The starting design is an antibody Fv, a heavy and a light variable domain, modelled against elongation factor 1-beta. None of the binders here was made or tested, so every structure and every effect on binding is a prediction.

Target sequence: MGEVAVQYKIMPDPDIEVNVDDLMNLLQNLDESLGKVHNVEKKPLAFGLMFIELHAVIEDAEGLIDKFEAEMSSIEGVGEIEVLGMGRLL

Starting design: VH: QVQLVQSGAEVKKPGASVKVSCKASGYTFTNDFIHWVRQAPGQGLEWMGYIYVKRGTAKYNEKFRGKATMTSDTSASTAYMELSSLRSDDTAVYYCARTRLSSLAMWYWGQGTTVTVSS VL: DIVMTQSPSTLSASVGDRVTITCKASQDIDDILAWYQQKPGKAPKLLISDADTLQSGVPSRFSGSGSGTEFTLTISSLQPDDFATYFCQQYYQLPLTFGQGTKLEIK

A model of the two together, with the target as the first chain:
Amino acid sequence: MGEVAVQYKIMPDPDIEVNVDDLMNLLQNLDESLGKVHNVEKKPLAFGLMFIELHAVIEDAEGLIDKFEAEMSSIEGVGEIEVLGMGRLL
Amino acid sequence: QVQLVQSGAEVKKPGASVKVSCKASGYTFTNDFIHWVRQAPGQGLEWMGYIYVKRGTAKYNEKFRGKATMTSDTSASTAYMELSSLRSDDTAVYYCARTRLSSLAMWYWGQGTTVTVSS
Amino acid sequence: DIVMTQSPSTLSASVGDRVTITCKASQDIDDILAWYQQKPGKAPKLLISDADTLQSGVPSRFSGSGSGTEFTLTISSLQPDDFATYFCQQYYQLPLTFGQGTKLEIK
Repeated sequence: MGEVAVQYKIMPDPDIEVNVDDLMNLLQNLDESLGKVHNVEKKPLAFGLMFIELHAVIEDAEGLIDKFEAEMSSIEGVGEIEVLGMGRLL
Repeated sequence: QVQLVQSGAEVKKPGASVKVSCKASGYTFTNDFIHWVRQAPGQGLEWMGYIYVKRGTAKYNEKFRGKATMTSDTSASTAYMELSSLRSDDTAVYYCARTRLSSLAMWYWGQGTTVTVSS
Repeated sequence: DIVMTQSPSTLSASVGDRVTITCKASQDIDDILAWYQQKPGKAPKLLISDADTLQSGVPSRFSGSGSGTEFTLTISSLQPDDFATYFCQQYYQLPLTFGQGTKLEIK
């Protein structure tokens, strides 16, 4: 079984006043059984909003990517999640 | 195709109020920002604020705080802007424009609503 | 507030000319800038987003460049349909602000 590298664009919920740095810390501390977070970086989006660019390595097993994405979506302050790129690791 | 259809032109006296509507056609509001922009005769564009329609939260340009009130009705896919205590220098074309959270650079404009304030 | 300053305010040109309009931001806005075209009595039309991304249906003679504080809109070969007023807009932070406009007129 290989691993998959996934690059995510994570937009904060514009309705929730959340500190983006706190959100980055929550994302960095996700349960590593679902996937390993390598890099978390905040970047300007628009309207004074920031987005988070996140790189993760997830086992290429049925449903694990979906579970990882669901875990990220469950965090208060996460608005939308977009996959920017995905590649298999051997 | 996204279309924003605004309510018709209004003529008002000083001290009155006006409520302009902006109805989305061909989709329903989800993660939409509805902006309001004014253009006085022969002048440039001035951003007044937006409403994020998912939760009805508005952000205003400080110049219009207390003058403009932005609301939405998600079930009708319609945004509203009410202007209070109208003055002659509120005479302008008022545009609504839509952006979405997933594509904040993609601006779609309504046709504009002319509000004329004269005694 | 971020002040957007366009130059020139009025530009006279002939069909076939190459024209350039500049926009300066009072602070760094990365590439989070749009260009609009407006004809009398009509809503603004988005031409370019993110400083250099041409919108679908906009002719390829339009191009944008710049980042940080200085941006340009270029029309490589002016057509009759291009005589209009052009605005830049920053959407980096609130309040959103527009340049004062550049009126492009027939010479």

Residues are numbered sequentially along each chain, not by an antibody scheme. The Fv sits over two loops of the target and the strands beside them. In one loop, target Phe47 is surrounded by heavy Phe33, His35, Tyr50, Thr99, Leu104 and Trp107 and by light Tyr91, Leu94 and Leu96, while the light chain's third binding loop, CDR-L3, hydrogen bonds to the backbone of target Phe47 and Gly48. In the other, target Pro14 rests against heavy Phe33, Tyr52 and Leu101, and target Asp13 and Asp15 form salt bridges with heavy Arg55. Heavy Asn31 adds a hydrogen bond to target Glu80 on a strand.

Is heavy S102K with light Y92V a gain, a loss or a wash? Heavy Ser102, in CDR-H3, only grazes target Met11 and Glu80. Light Tyr92, in CDR-L3, lies against target Pro44 and makes backbone hydrogen bonds with Phe47 and Gly48.

The prediction is a wash, and the starting design remains the reference, the best design so far and the basis of the next mutant. The lysine reaches target Glu80, while the valine loses Pro44 but keeps the backbone bonds, which need no particular side chain. Both changes may be minor, or they may cancel.

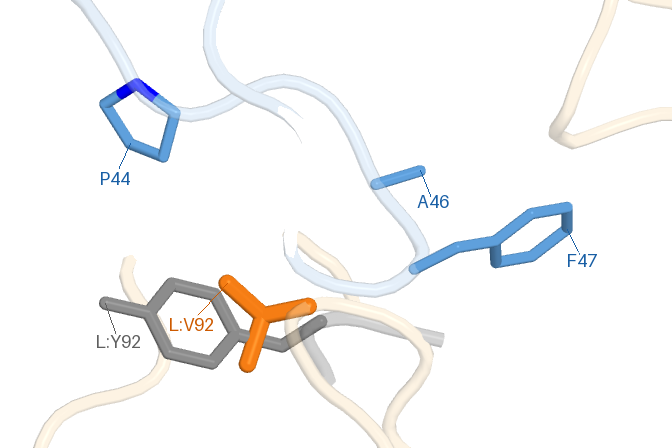
Light Y92V beside target Pro44, Ala46 and Phe47, with the old side chain in gray, the new one in orange and the target's residues in blue. The close-ups each come from a single predicted structure, whose polar contacts are dashed; a bond that most other predictions lack is treated as absent in the text.

Could you say whether heavy T57S is favourable for binding? Heavy Thr57, in CDR-H2, hydrogen bonds to target Asp15 and rests against it.

It is predicted to be neutral, so threonine stays. Serine keeps the hydroxyl and the hydrogen bond but gives up the packing, which suggests that threonine's methyl group adds little in this setting.

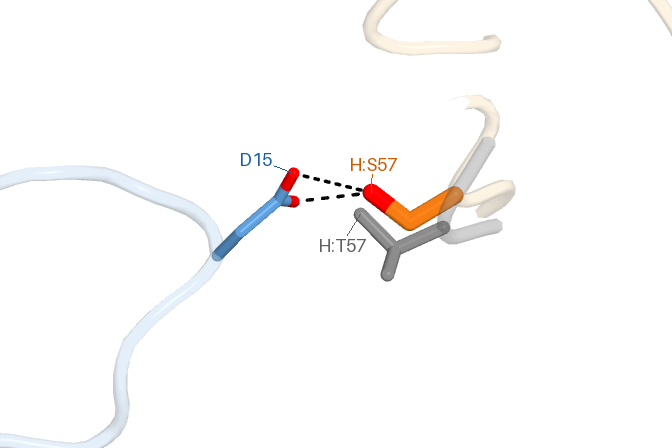
Heavy T57S beside target Asp15.

What is the expected outcome of light L96Y relative to the reference? Light Leu96, in CDR-L3, is part of the pocket around target Phe47.

Binding is likely to be greatly impaired, and leucine is retained. The mutant cannot be placed reliably on the target, so its contacts are unknown. A plausible explanation is that the larger, more rigid tyrosine takes up room that target Phe47 needs.

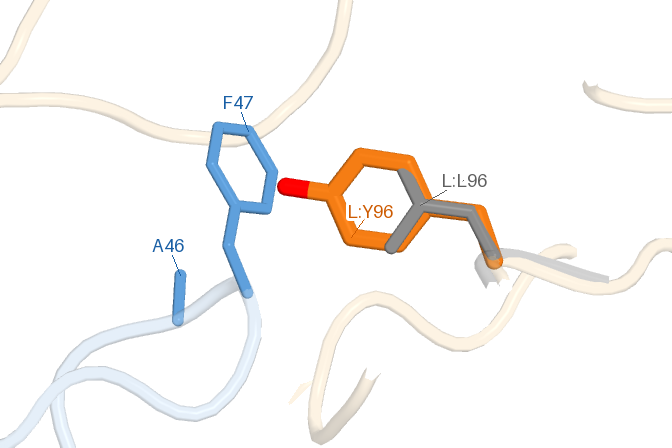
Light L96Y laid onto the earlier design's pose, with target Ala46 and Phe47.

A quick check on heavy V53T with heavy K54N: gain, loss or wash? Both lie in CDR-H2, where Val53 has no lasting contact with the target and Lys54 just brushes target Asp15.

It is a predicted gain, and both changes enter the reference. Heavy Thr53 still makes no steady contact, and Asn54 is as marginal as the lysine was. The differences appear elsewhere: heavy Arg55 gains a backbone hydrogen bond to target Asp15, heavy Lys59 gains a salt bridge with target Glu17, and light Ile32 leaves target Pro44. The pair may help CDR-H2 settle against this acidic stretch, though neither change can be credited alone.

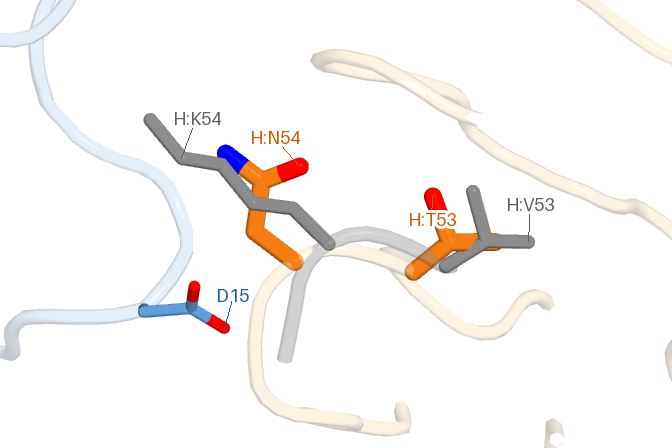
Heavy V53T and K54N near target Asp15.

Would heavy F29L be a favourable change? Heavy Phe29, in CDR-H1, has no consistent contact with the target.

It is computed to be neither favourable nor harmful, and it is not kept. Leucine also stays clear of the target, and probably serves as an adequate hydrophobic substitute within the antibody. Light Ile32 returns to target Pro44, with no evident benefit.

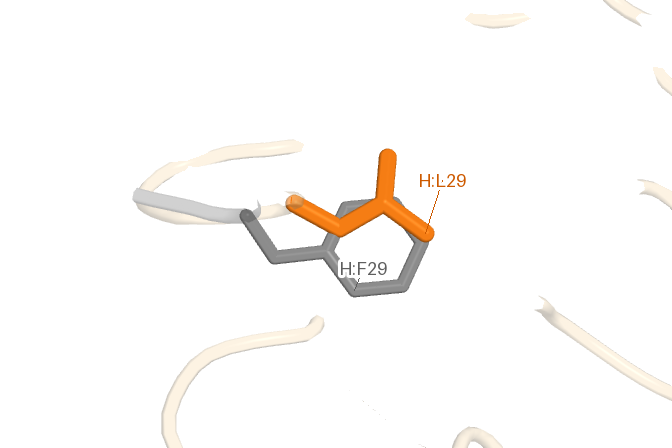
Heavy F29L, with no target residue close enough to be drawn.

How is heavy W107G expected to compare with the reference? Heavy Trp107, in CDR-H3, sets its large ring against target Phe47.

Binding is likely improved, and this mutant becomes the reference. Glycine makes no steady contact with the target, but light Ile32 now meets target Pro44 and Ala46, while heavy Asn31 loses its hydrogen bond to target Glu80. Removing the bulky ring may relieve crowding or free CDR-H3, letting the target sit closer to the light chain. A side chain can touch the target and still cost more than it contributes.

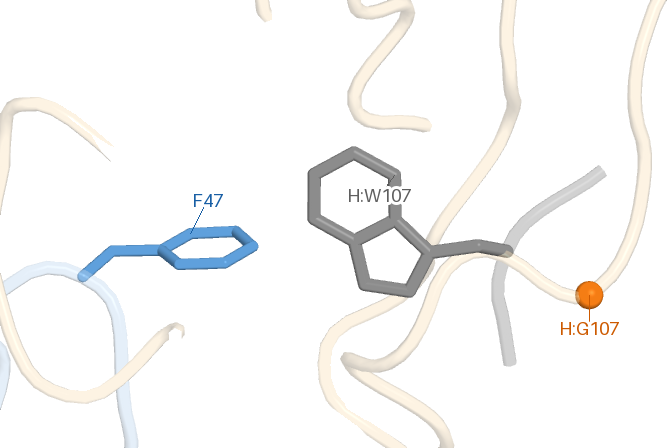
Heavy W107G beside target Phe47.

Does heavy L104D come out as a gain, a loss or a wash? Heavy Leu104, in CDR-H3, lies across target Leu45, Ala46 and Phe47.

It comes out as a predicted wash, leaving the reference unchanged. Aspartate keeps target Ala46 and Phe47 but loses Leu45. Heavy Leu101 trades target Glu80 for Leu45 and Leu49, heavy Thr99 meets target Phe47, and light Ile32 and Tyr91 lose target Ala46. A charge would normally be costly beside so hydrophobic a patch, but heavy Leu101 may compensate by covering the vacated surface.

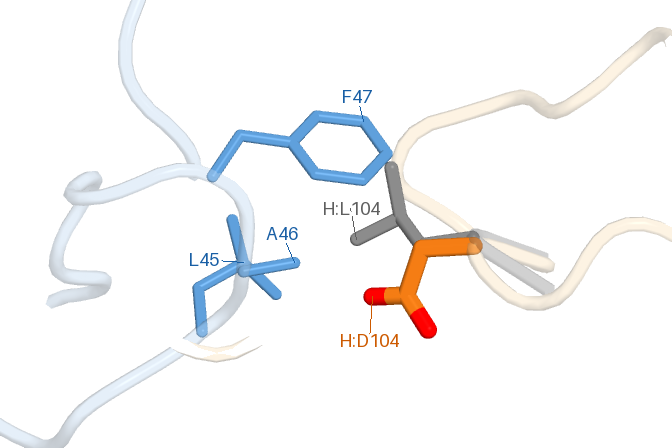
Heavy L104D with target Leu45, Ala46 and Phe47.

May I ask whether light Y91V favours binding? Light Tyr91, in CDR-L3, touches target Ala46 and Phe47 and shares a backbone hydrogen bond with Phe47.

No, it is predicted to be unfavourable, and tyrosine stays. Valine preserves the backbone bond and the packing with target Phe47 but no longer reaches Ala46. Heavy Thr99 gains contact with target Phe47, which is not enough to compensate. The short, branched side chain probably fills this side of the pocket less well than the ring.

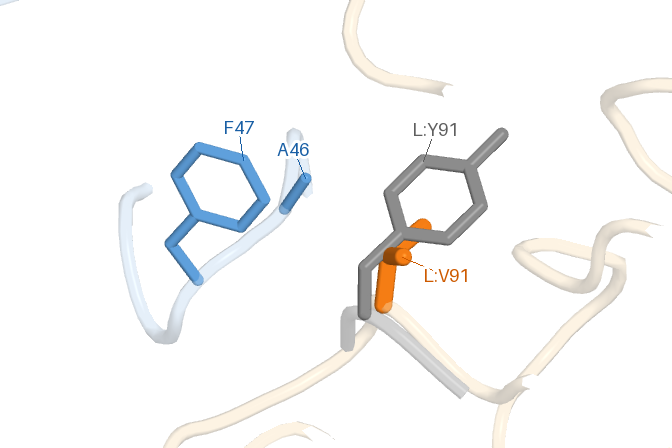
Light Y91V beside target Ala46 and Phe47.

What outcome is expected from heavy L101N together with heavy L104F? In the reference, heavy Leu101 touches target Met11, Pro14 and Glu80, and its CDR-H3 neighbour Leu104 covers target Leu45, Ala46 and Phe47.

Binding is likely impaired, so neither change is kept. The asparagine retains target Met11 and Glu80, adding a hydrogen bond to the latter, but loses Pro14. The phenylalanine keeps its predecessor's partners and adds target Met11. Elsewhere, heavy Asn31 regains its bond to target Glu80 and heavy Thr99 meets target Phe47, while light Ile32 and Tyr91 lose target Ala46. New hydrogen bonds may not repay the lost hydrophobic cover, or the larger ring may push the light chain away. This mutant cannot separate the two.

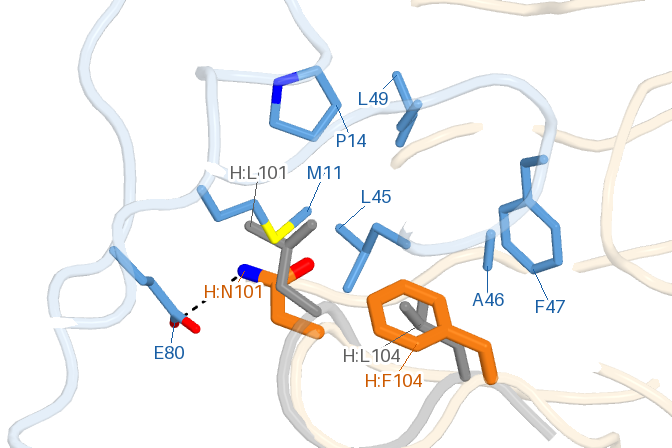
Heavy L101N and L104F among target Met11, Pro14, Leu45, Ala46, Phe47, Leu49 and Glu80.

Gain, loss or wash for heavy F33W with light L96F? Heavy Phe33, in CDR-H1, bridges target Pro14 and Phe47, and light Leu96 also touches target Phe47.

The prediction is a large loss, and the reference stands. No dependable bound arrangement emerges, so there are no new contacts to read. Both changes add bulk around target Phe47, making overfilling a reasonable guess, though either or both could be responsible.

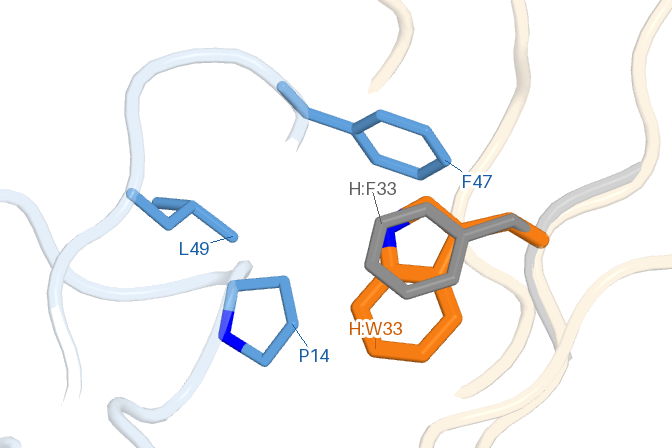
Heavy F33W laid onto the earlier design's pose, with target Pro14 and Phe47.

Could you tell me whether heavy F33I is favourable? It replaces the same ring between target Pro14 and Phe47, this time with no accompanying change.

No, it is predicted to be strongly unfavourable, and phenylalanine is kept. Here too the modelled complex is too uncertain to describe. Isoleucine is hydrophobic but smaller and branched, so the position seems to need the size and flat shape of phenylalanine as well as its greasiness.

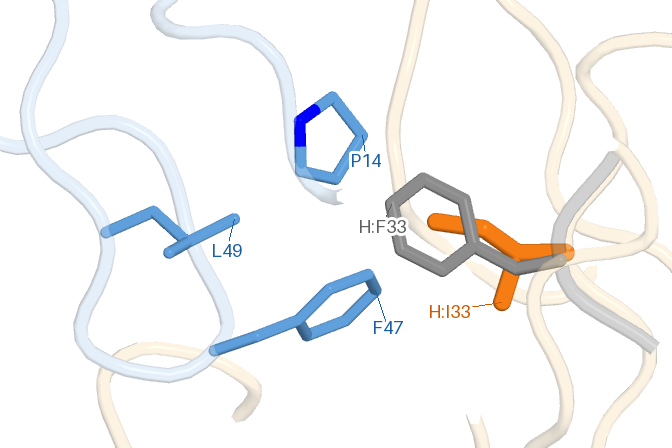
Heavy F33I with target Pro14, Phe47 and Leu49.

Where is heavy N54G expected to stand relative to the reference? Heavy Asn54 has only a glancing contact with target Asp15.

Binding is likely comparable, and asparagine stays. Glycine remains at the fringe of target Asp15. Since removing the side chain makes little difference, the earlier gain from heavy V53T and K54N probably did not rest on a specific interaction of the asparagine amide.

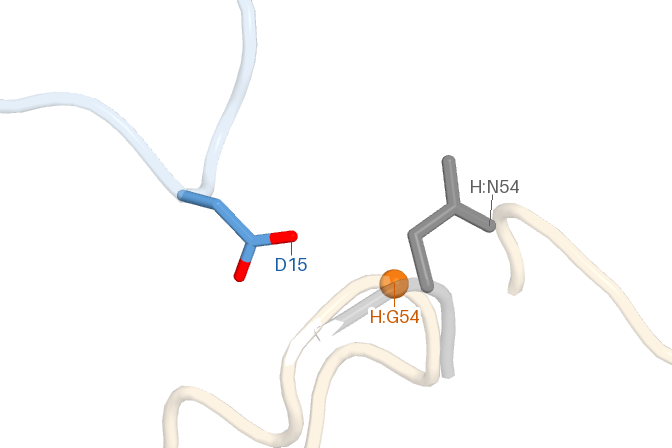
Heavy N54G near target Asp15.

Do heavy N54R and heavy T57S add up to a gain, a loss or a wash? Heavy Asn54 skims target Asp15, while heavy Thr57 presses against it and hydrogen bonds to it.

They add up to a predicted loss, and neither is adopted. Despite its positive charge, arginine hardly engages target Asp15, and serine again keeps the hydrogen bond without the packing. Heavy T57S was neutral alone, which casts suspicion on the arginine and would fit the earlier gain when lysine left this position. That serine mutant was made on an earlier reference, however, so a joint effect remains possible.

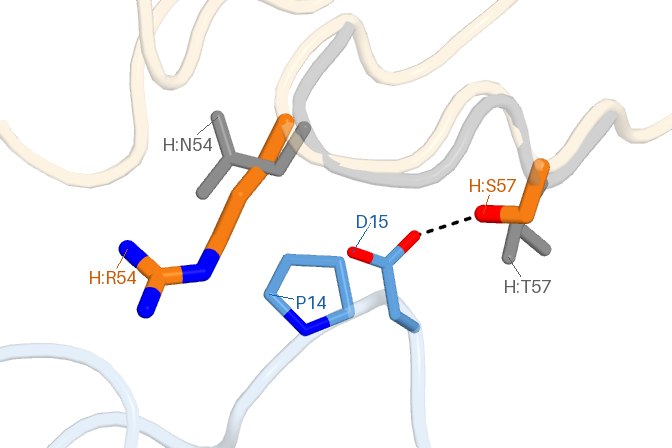
Heavy N54R and T57S with target Pro14 and Asp15.

Is heavy L104P a favourable change for binding the target? Heavy Leu104 still spans target Leu45, Ala46 and Phe47 in the reference.

Yes, it is predicted to be favourable, and proline is carried forward. It touches target Ala46 and Phe47, while heavy Leu101 leaves target Glu80 and picks up Leu45 and Phe47. Heavy Asn31 comes to rest against target Glu80, and light Ile32 and Tyr91 lose target Ala46. Aspartate at this position caused a similar rearrangement without a gain, so the contacts explain the result only in part. Proline may stiffen CDR-H3 in a useful shape while keeping charge away from the hydrophobic patch.

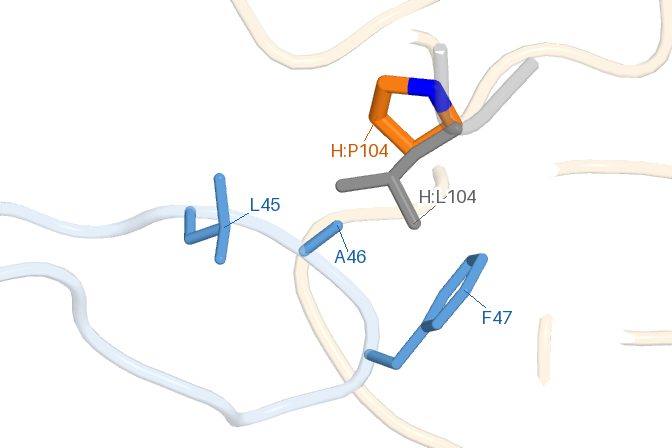
Heavy L104P with target Leu45, Ala46 and Phe47.

What is the expected effect of heavy Y52F? Heavy Tyr52, in CDR-H2, lies against target Pro14 and Asp15.

Binding is likely comparable to that of the reference, which keeps its tyrosine. Phenylalanine touches the same target residues, suggesting that the ring does the work and the hydroxyl is dispensable.

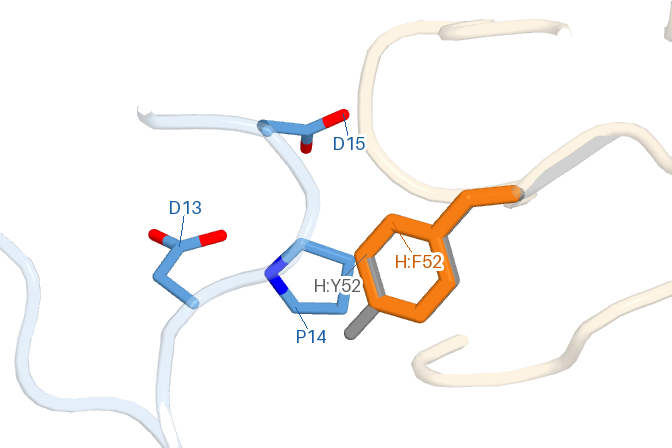
Heavy Y52F with target Asp13, Pro14 and Asp15.

Which design is best overall? It carries heavy V53T, K54N, L104P and W107G with an unchanged light chain. It is predicted to bind far better than the starting design, and its interface is modelled with confidence.

Final design: VH: QVQLVQSGAEVKKPGASVKVSCKASGYTFTNDFIHWVRQAPGQGLEWMGYIYTNRGTAKYNEKFRGKATMTSDTSASTAYMELSSLRSDDTAVYYCARTRLSSPAMGYWGQGTTVTVSS VL: DIVMTQSPSTLSASVGDRVTITCKASQDIDDILAWYQQKPGKAPKLLISDADTLQSGVPSRFSGSGSGTEFTLTISSLQPDDFATYFCQQYYQLPLTFGQGTKLEIK

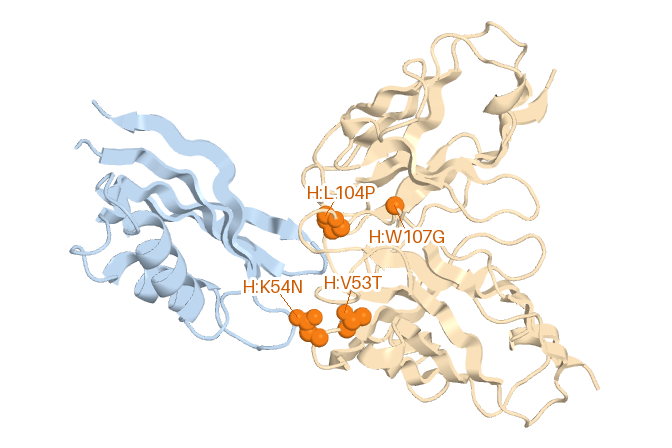
The whole final complex, with the target in pale blue, the binder in pale orange and the side chains that differ from the start as orange spheres.

What, then, does this target want from a binder? The predictions favour a closely fitted pocket for target Phe47, lined by heavy Phe33, His35, Tyr50, Leu101 and Pro104 and by light Tyr91, Leu94 and Leu96, with CDR-L3 hydrogen bonding to the target backbone. Among the residues tried, they prefer phenylalanine at heavy 33, tyrosine at light 91 and leucine at light 96. In CDR-H3 they favour proline at heavy 104 and glycine over tryptophan at heavy 107, alongside a leucine at heavy 101 that spreads over target Met11, Pro14, Leu45, Phe47 and Leu49.

Around target Pro14 and Asp15, the favoured designs offer an aromatic ring at heavy 52, a hydroxyl at heavy 57 and arginine at heavy 55, although that arginine was never varied. They pair threonine at heavy 53 with a small, uncharged residue at heavy 54. The predictions argue against adding bulk around target Phe47 or replacing the rings at heavy 33 and light 91 with branched side chains. More tentatively, since these changes came in pairs, they also argue against a polar residue at heavy 101 and a long, positively charged one at heavy 54.